Changing a nanobody at the surface of a bacterial winged helix domain

The target is a bacterial winged helix DNA-binding domain-containing protein: MSNKEDIQFDYKELDDVIHARIRLAIMTILLTRGQTDFKTLKLKTNTTDGNLSTHLRKLENAKYIIVEKSFLNRKPITIYFVSDIGKKAYAIYLKRLEDLVSLNI

The starting binder is a nanobody, numbered sequentially along its chain: EVQLVESGGGLVQPGGSLRLSCTASGMTLSKNMAGWYRQAPGNQRELAATILGGGNIYYADSVKGRFTISRDKNTVYLQMNSLKPEDTAVYYCHLRVYRRSGGYTEYWGQGTQVTVSS

Predicted complex (target, then binder):
């Protein structure tokens, strides 16, 4: 029998902005690859324009990503990358998930 | 301080090749947008090629299929093949750093002359 105390898990401790299949994927892609554009995110997440746009807006509203509209050679370009707040939130999310999967339930 | 050091320019005959290099000091290139712009006499500075921090590549239409951009941690390269007289320009290394607080900062090299002439 294990000597570990059972740890009660509170699901609300998982960040509900990050805890969605596509938003977790978006955050992971941006943190591992770095800044990228909409087309690449769509390709890597294998989703539709509308669905991707909706979830990018949710991440931006939470201030987890920055959406930088600028110009490249006088043509508009939109670049997505994770904010400092988002990086911290992602790290916390991963720690809570690690704690959950390490429980002897 | 970020500094960009360029090399590889010169005089070449039409159809020839050159490889430009740009090494950054004070910052790594591998998470940032880096690339090459060019400016011919009397013209505006224009994009030739650039790589985003995430690896996406953009080429000007005029160089697609002839130029190849690549990078290491601190160096961005431009392999220029099948050079034409209209490629004659000063080529500038360009680094754009998007800040996590929003906005971006740009850095430019001093430029290196590429001349394509018979």
């Amino acid at each position: 029998m294990s000597n570990k105390e059972d740890i009660q898990f509170d699901y609300k401790e998982l960040d509900d902005v990050i805890h969605a299949r596509i938003r977790l994927a978006i955050m992971t892609i941006l943190l591992t690859r770095g800044q990228t554009d909409f087309k690449t995110l769509k390709l890597k997440t294998n989703t539709t324009d509308g669905n991707l746009s909706t979830h990018l807006r949710k991440l931006e509203n939470a201030k987890y990503i920055i959406v930088e509209k600028s110009f490249l050679n006088r043509k508009p370009i939109t670049i997505y990358f994770v904010s400092d707040i988002g990086k911290k939130a992602y790290a916390i999310y991963l720690k809570r998930l690690e704690d959950l999967v390490s429980l002897n339930i | 301080e970020v500094q960009l050091v360029e090399s590889g320019g010169g005089l070449v005959q039409p159809g020839g090749s050159l490889r430009l290099s740009c090494t950054a000091s004070g910052m790594t290139l591998s998470k940032n947008m880096a690339g090459w712009y060019r400016q011919a006499p009397g013209n505006q500075r224009e994009l030739a090629a650039t790589i985003l921090g995430g690896g996406n590549i953009y080429y000007a239409d005029s160089v697609k299929g002839r130029f190849t951009i690549s990078r290491d941690k601190n160096t961005v390269y431009l392999q220029m093949n099948s050079l034409k007289p209209e490629d004659t320009a000063v080529y500038y290394c360009h680094l754009r750093v998007y800040r996590r607080s929003g906005g971006y900062t740009e850095y430019w090299g001093q430029g290196t002359q590429v001349t394509v002439s018979s």

The site covers the target's G34–D37 loop, the helix ends beside it, and the strands bearing E68, S70, F71, L72, I77, I79 and F81, reaching to D84. All structures and binding effects here come from computed models of the complex, not from measurement. Each candidate makes one change to the template, the best design so far, and is compared with it.

The binder's N56, in CDR2, hydrogen-bonds to the target's T36, D37 and T40. What does N56Y do? The candidate underperforms badly in silico, and the model cannot place it reliably on the target. A tyrosine ring is probably too bulky for this small polar patch.

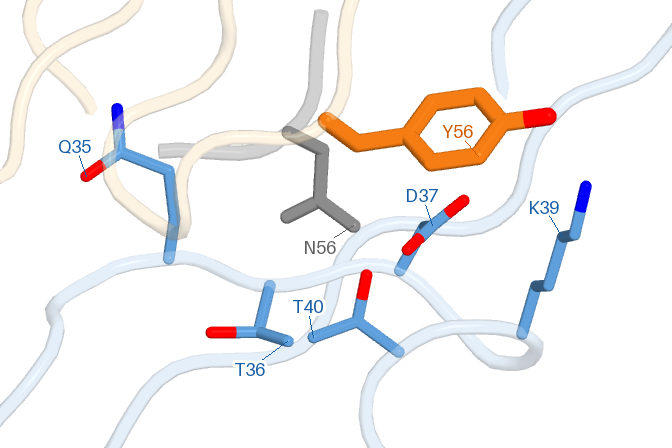
N56Y near the target's T36, D37 and T40, with the old side chain gray, the new one orange and target residues blue. In every panel, a dashed line is a polar contact in that particular model; the text follows the consensus of the predictions, so the two can differ.

In CDR3, R96 hydrogen-bonds to the target's S70 and the backbone of F71. How does R96I fare? It comes out far behind in the prediction, with no dependable binding arrangement. Isoleucine lacks arginine's reach, charge and hydrogen-bond donors, and any of these could matter.

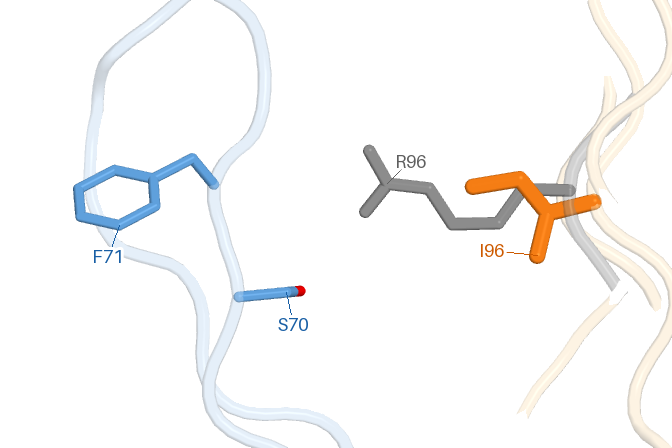
R96I laid onto the template's pose, beside the target's S70 and F71.

What about R96Y, which offers the same S70 and F71 partners a ring and a hydroxyl? This candidate also underperforms by a wide margin in silico, and its placement is uncertain. Size and a polar tip are apparently not enough here.

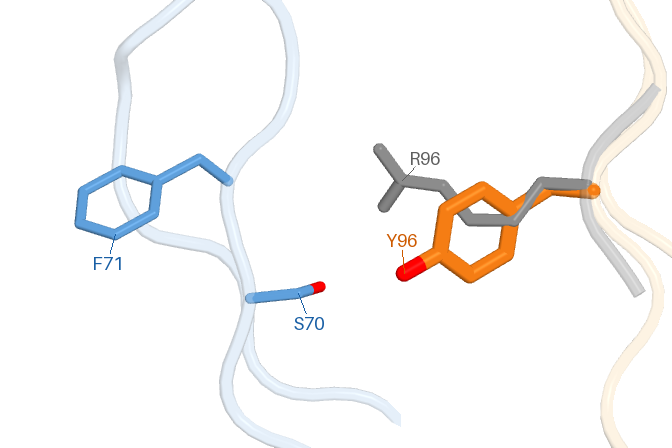
R96Y laid onto the template's pose, with the target's S70 and F71.

L52, in CDR2, rests against the target's T36 and I79. What follows from L52Y? The prediction puts it far behind and settles on no trustworthy complex. The space between the target's loop and strand is likely too tight for an aromatic ring.

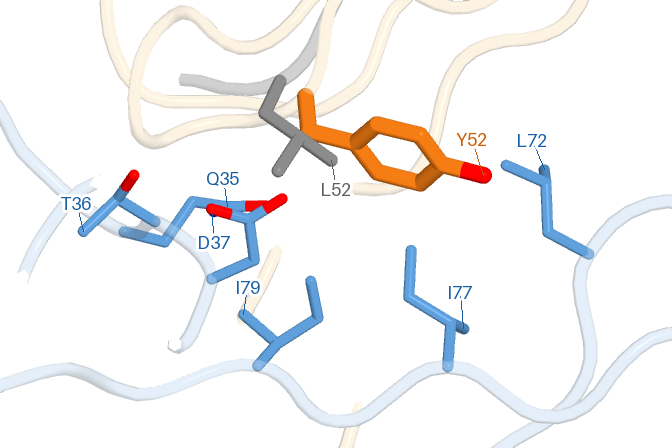
L52Y laid onto the template's pose, among the target's T36, D37, I77 and I79.

How does the binder respond to R96G, which removes the side chain that reaches the target's S70 and F71? It underperforms severely in silico, again without a reliable fit. Glycine cannot cause crowding, so arginine probably supplies something the complex needs.

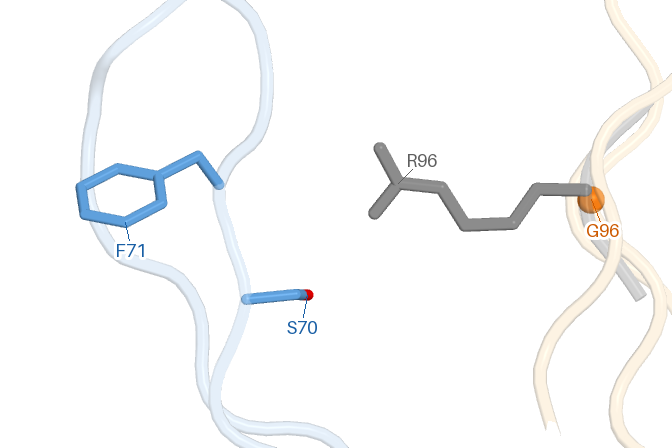
R96G laid onto the template's pose, next to the target's S70 and F71.

M33, in CDR1, only grazes the target's Q35 and L72. What happens with M33Y? The candidate comes out far behind in the prediction, with no convincing position on the target. Light contact need not mean spare room, and the rigid ring may not fit where flexible methionine does.

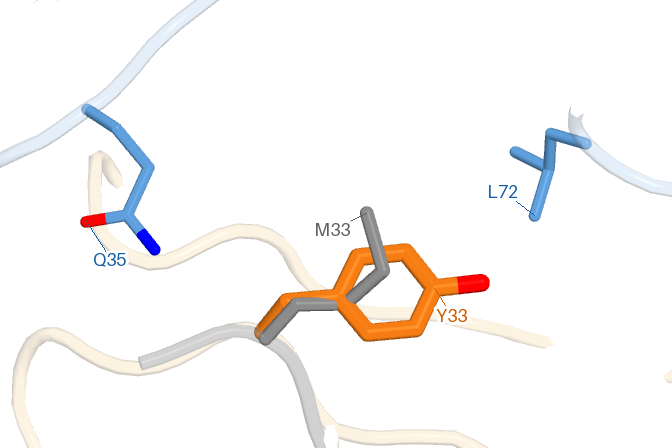
M33Y with the target's Q35 and L72.

R96K keeps a positive charge where arginine bonds to the target's S70 and F71. Where does it land? It is about level with the template in silico, and the template stays. Lysine merely brushes Q35 and S70, while the binder's R100 gains contacts along the target's V82–D84 and some framework contacts lapse. Since isoleucine, tyrosine and glycine fare so much worse, a long, positively charged side chain seems to matter more than arginine's particular hydrogen bonds.

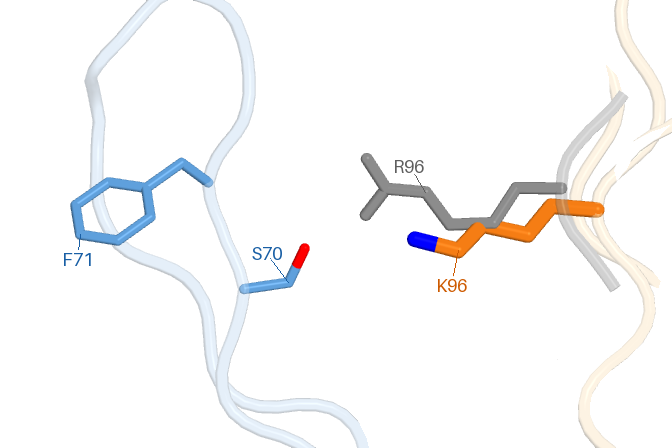
R96K beside the target's S70 and F71.

What does M33L make of methionine's light touch on the target's Q35 and L72? It outperforms the template in silico and takes its place. Leucine presses against L72, and the binder's K31 now meets G34 and bonds to the backbones of L31 and Q35, although the binder's G54 loses its bonds to R33 and Q35. A compact hydrophobic side chain may let CDR1 settle against the target in a way tyrosine cannot.

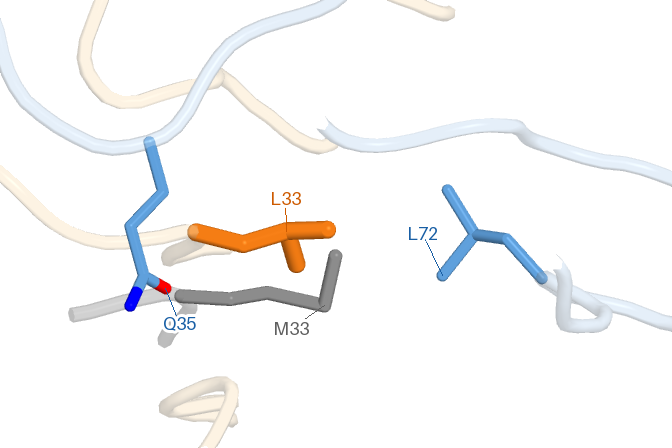
M33L alongside the target's Q35 and L72.

In this template, L52 lies against the target's T36, D37, I77 and I79. How does L52V compare? It comes out ahead in the prediction and is carried forward with M33L. Valine itself touches the target only lightly, but the binder's L33 shifts from L72 to I79, Y58 meets L72, and K31 meets R33. Taken with the tyrosine result, this suggests that less bulk at 52 helps neighboring residues find their places.

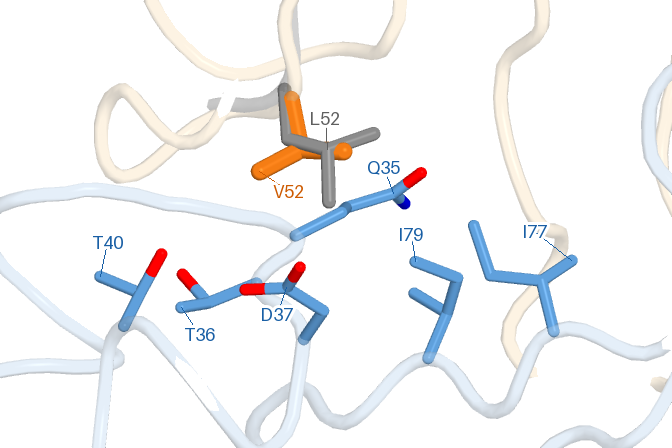
L52V among the target's Q35, T36, D37, T40, I77 and I79.

G54, in CDR2, skims the target's R33, Q35, T36, T40 and K44. What is the effect of G54F? In silico, the candidate underperforms heavily. The ring does reach I29, R33, T36, T40 and K44, but the binder's K31 and G53 lose their backbone hydrogen bonds to Q35, and L33 leaves I79. The new contact seems to come at the cost of the close backbone fit.

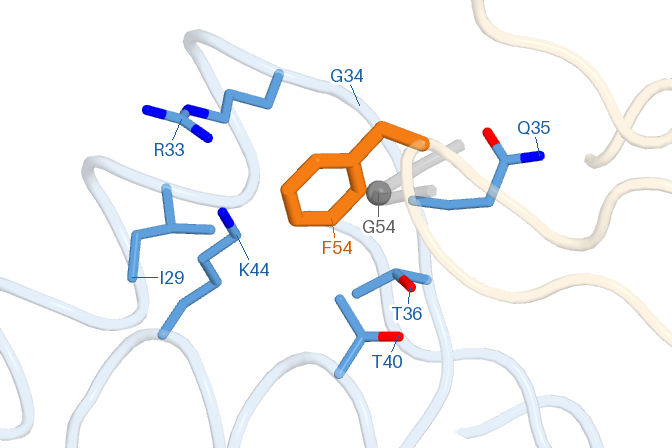
G54F near the target's I29, R33, Q35, T36, T40 and K44.

K31, in CDR1, lies along the target's R33 and G34 and forms a backbone hydrogen bond with Q35. What comes of K31V? It falls far behind in the prediction. Valine makes only glancing contact with G34 and Q35, and the backbone bonds from both position 31 and the binder's G53 to Q35 disappear. A short, branched side chain probably cannot lie along this loop as lysine does.

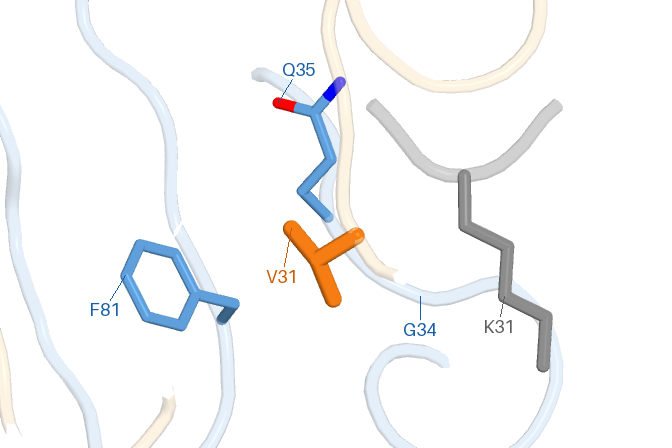
K31V with the target's G34, Q35 and F81, the old binder laid onto the new pose.

Y98, in CDR3, contacts the target's Q35, E68, I79 and F81, and hydrogen-bonds to S70 and, through its backbone, to Q35. What does Y98F, which removes just the hydroxyl, do? The candidate underperforms sharply in silico. The ring keeps most of its neighbors, but both hydrogen bonds go. The hydroxyl's link to S70 probably anchors the ring and the loop that carries it.

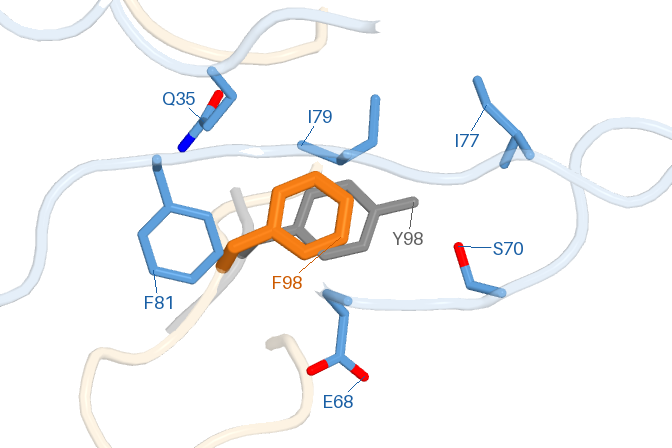
Y98F amid the target's Q35, E68, S70, I79 and F81.

N56 now hydrogen-bonds to the target's D37 and sits against D37 and K39. How does N56V turn out? It comes out behind in the prediction, though less drastically than tyrosine did earlier. Valine touches D37 and T40 but offers no side-chain hydrogen bond. Together, the two changes suggest that this position needs both modest size and polarity.

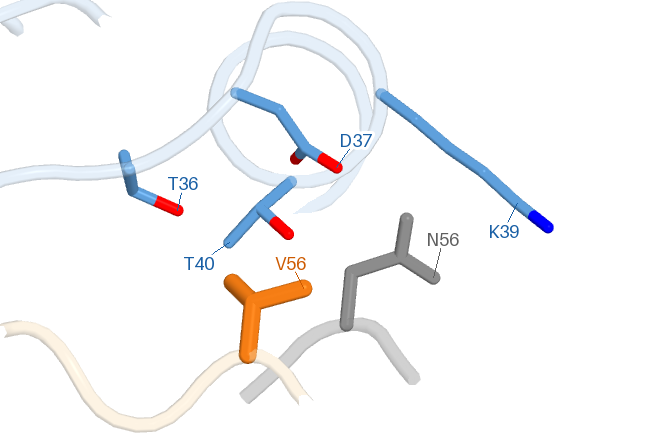
N56V facing the target's T36, D37, K39 and T40.

S30, in CDR1, makes faint contact with the target's R33. What results from S30Y? The prediction shows little difference, so serine stays. Tyrosine just grazes T32 and R33, and the binder's K31 regains a bond to the backbone of the target's L31. The position probably lies at the rim, where a ring has room but little to hold.

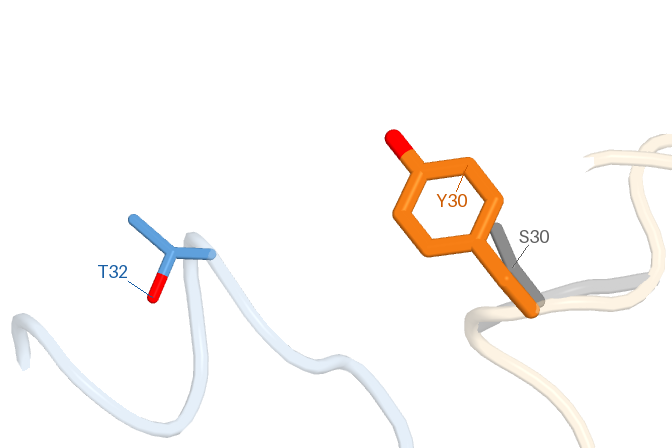
S30Y near the target's T32.

G54A adds a single methyl group where glycine skims the target's R33, Q35, T36, T40 and K44. How does it do? It underperforms by a large margin in silico. Alanine contacts R33 and T36 and makes its own backbone bond to Q35, but the binder's K31 and G53 lose theirs, just as with phenylalanine. Even a minimal side chain appears to disturb the fit, through crowding or by restricting the backbone's shape.

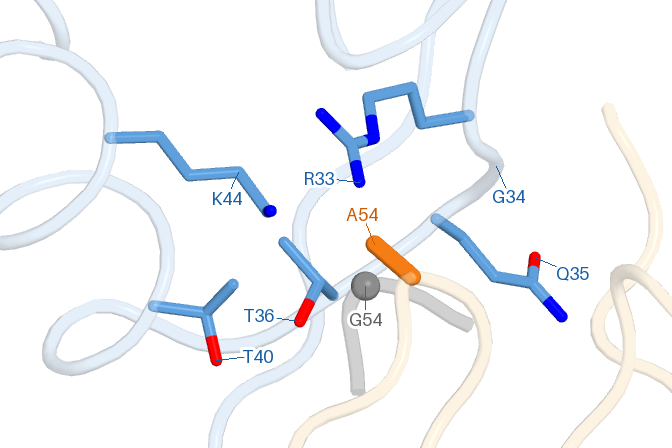
G54A beside the target's R33, G34, Q35 and T36.

R100, in CDR3, touches the target's I66 and F81, hydrogen-bonds to the backbone of V82 and forms a salt bridge with D84. What does R100Q bring? It outperforms the template in silico and replaces it. Glutamine gives up the salt bridge and lies against I66, S83 and D84. Elsewhere, the binder's K31 bonds to the backbone of the target's L31, and the binder's L47 returns to L72. The contacts do not fully explain the gain, though an exposed salt bridge often contributes little because water competes for both charges.

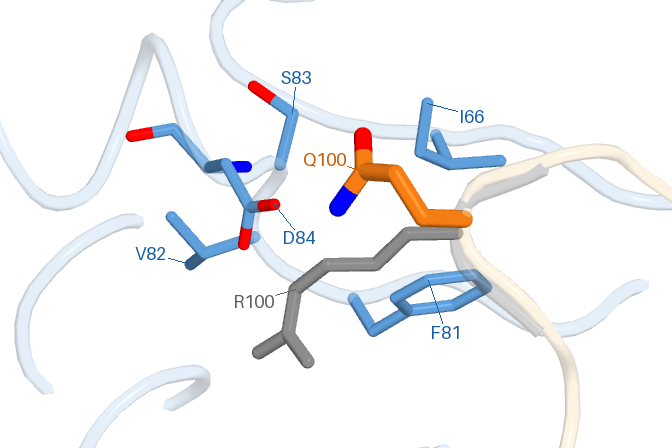
R100Q with the target's I66, F81, V82, S83 and D84.

The best design overall carries M33L, L52V and R100Q. It comes out far ahead of the starting nanobody in the prediction, with a confidently modelled interface: EVQLVESGGGLVQPGGSLRLSCTASGMTLSKNLAGWYRQAPGNQRELAATIVGGGNIYYADSVKGRFTISRDKNTVYLQMNSLKPEDTAVYYCHLRVYRQSGGYTEYWGQGTQVTVSS

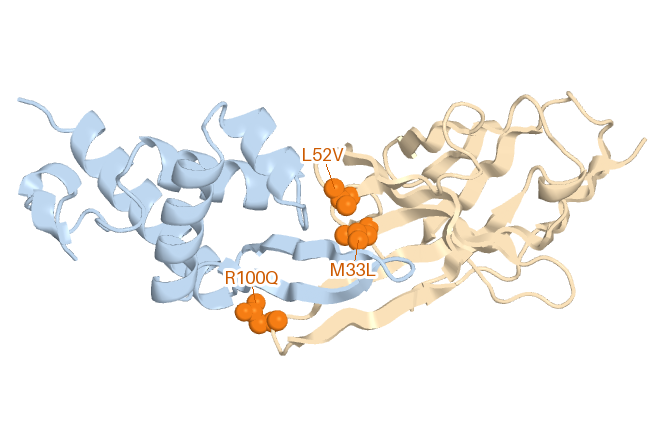
The whole final complex, with the target pale blue, the binder pale orange and the side chains that differ from the start as orange spheres.

The predictions favor a binder that fits closely along the target's R33–D37 stretch, with backbone hydrogen bonds from its own K31, G53 and G54. That fit is best served by lysine at 31, glycine at 54, compact hydrophobic residues at 33 and 52, and a small polar asparagine at 56 to bond with the target's D37.

On the target's strands, the models favor tyrosine at binder position 98, its ring against I79 and F81 and its hydroxyl on S70, and a long, positive side chain at 96. Neutral glutamine is preferred to arginine at 100, while 30 accepts serine or tyrosine. The binder's L47, T50 and Y58 cover the target's L72, though no candidate tests them. The changes to avoid, by these predictions, are tyrosine at 33, 52 or 56, valine at 31 or 56, even a small side chain at 54, and loss of the charge at 96 or the hydroxyl at 98.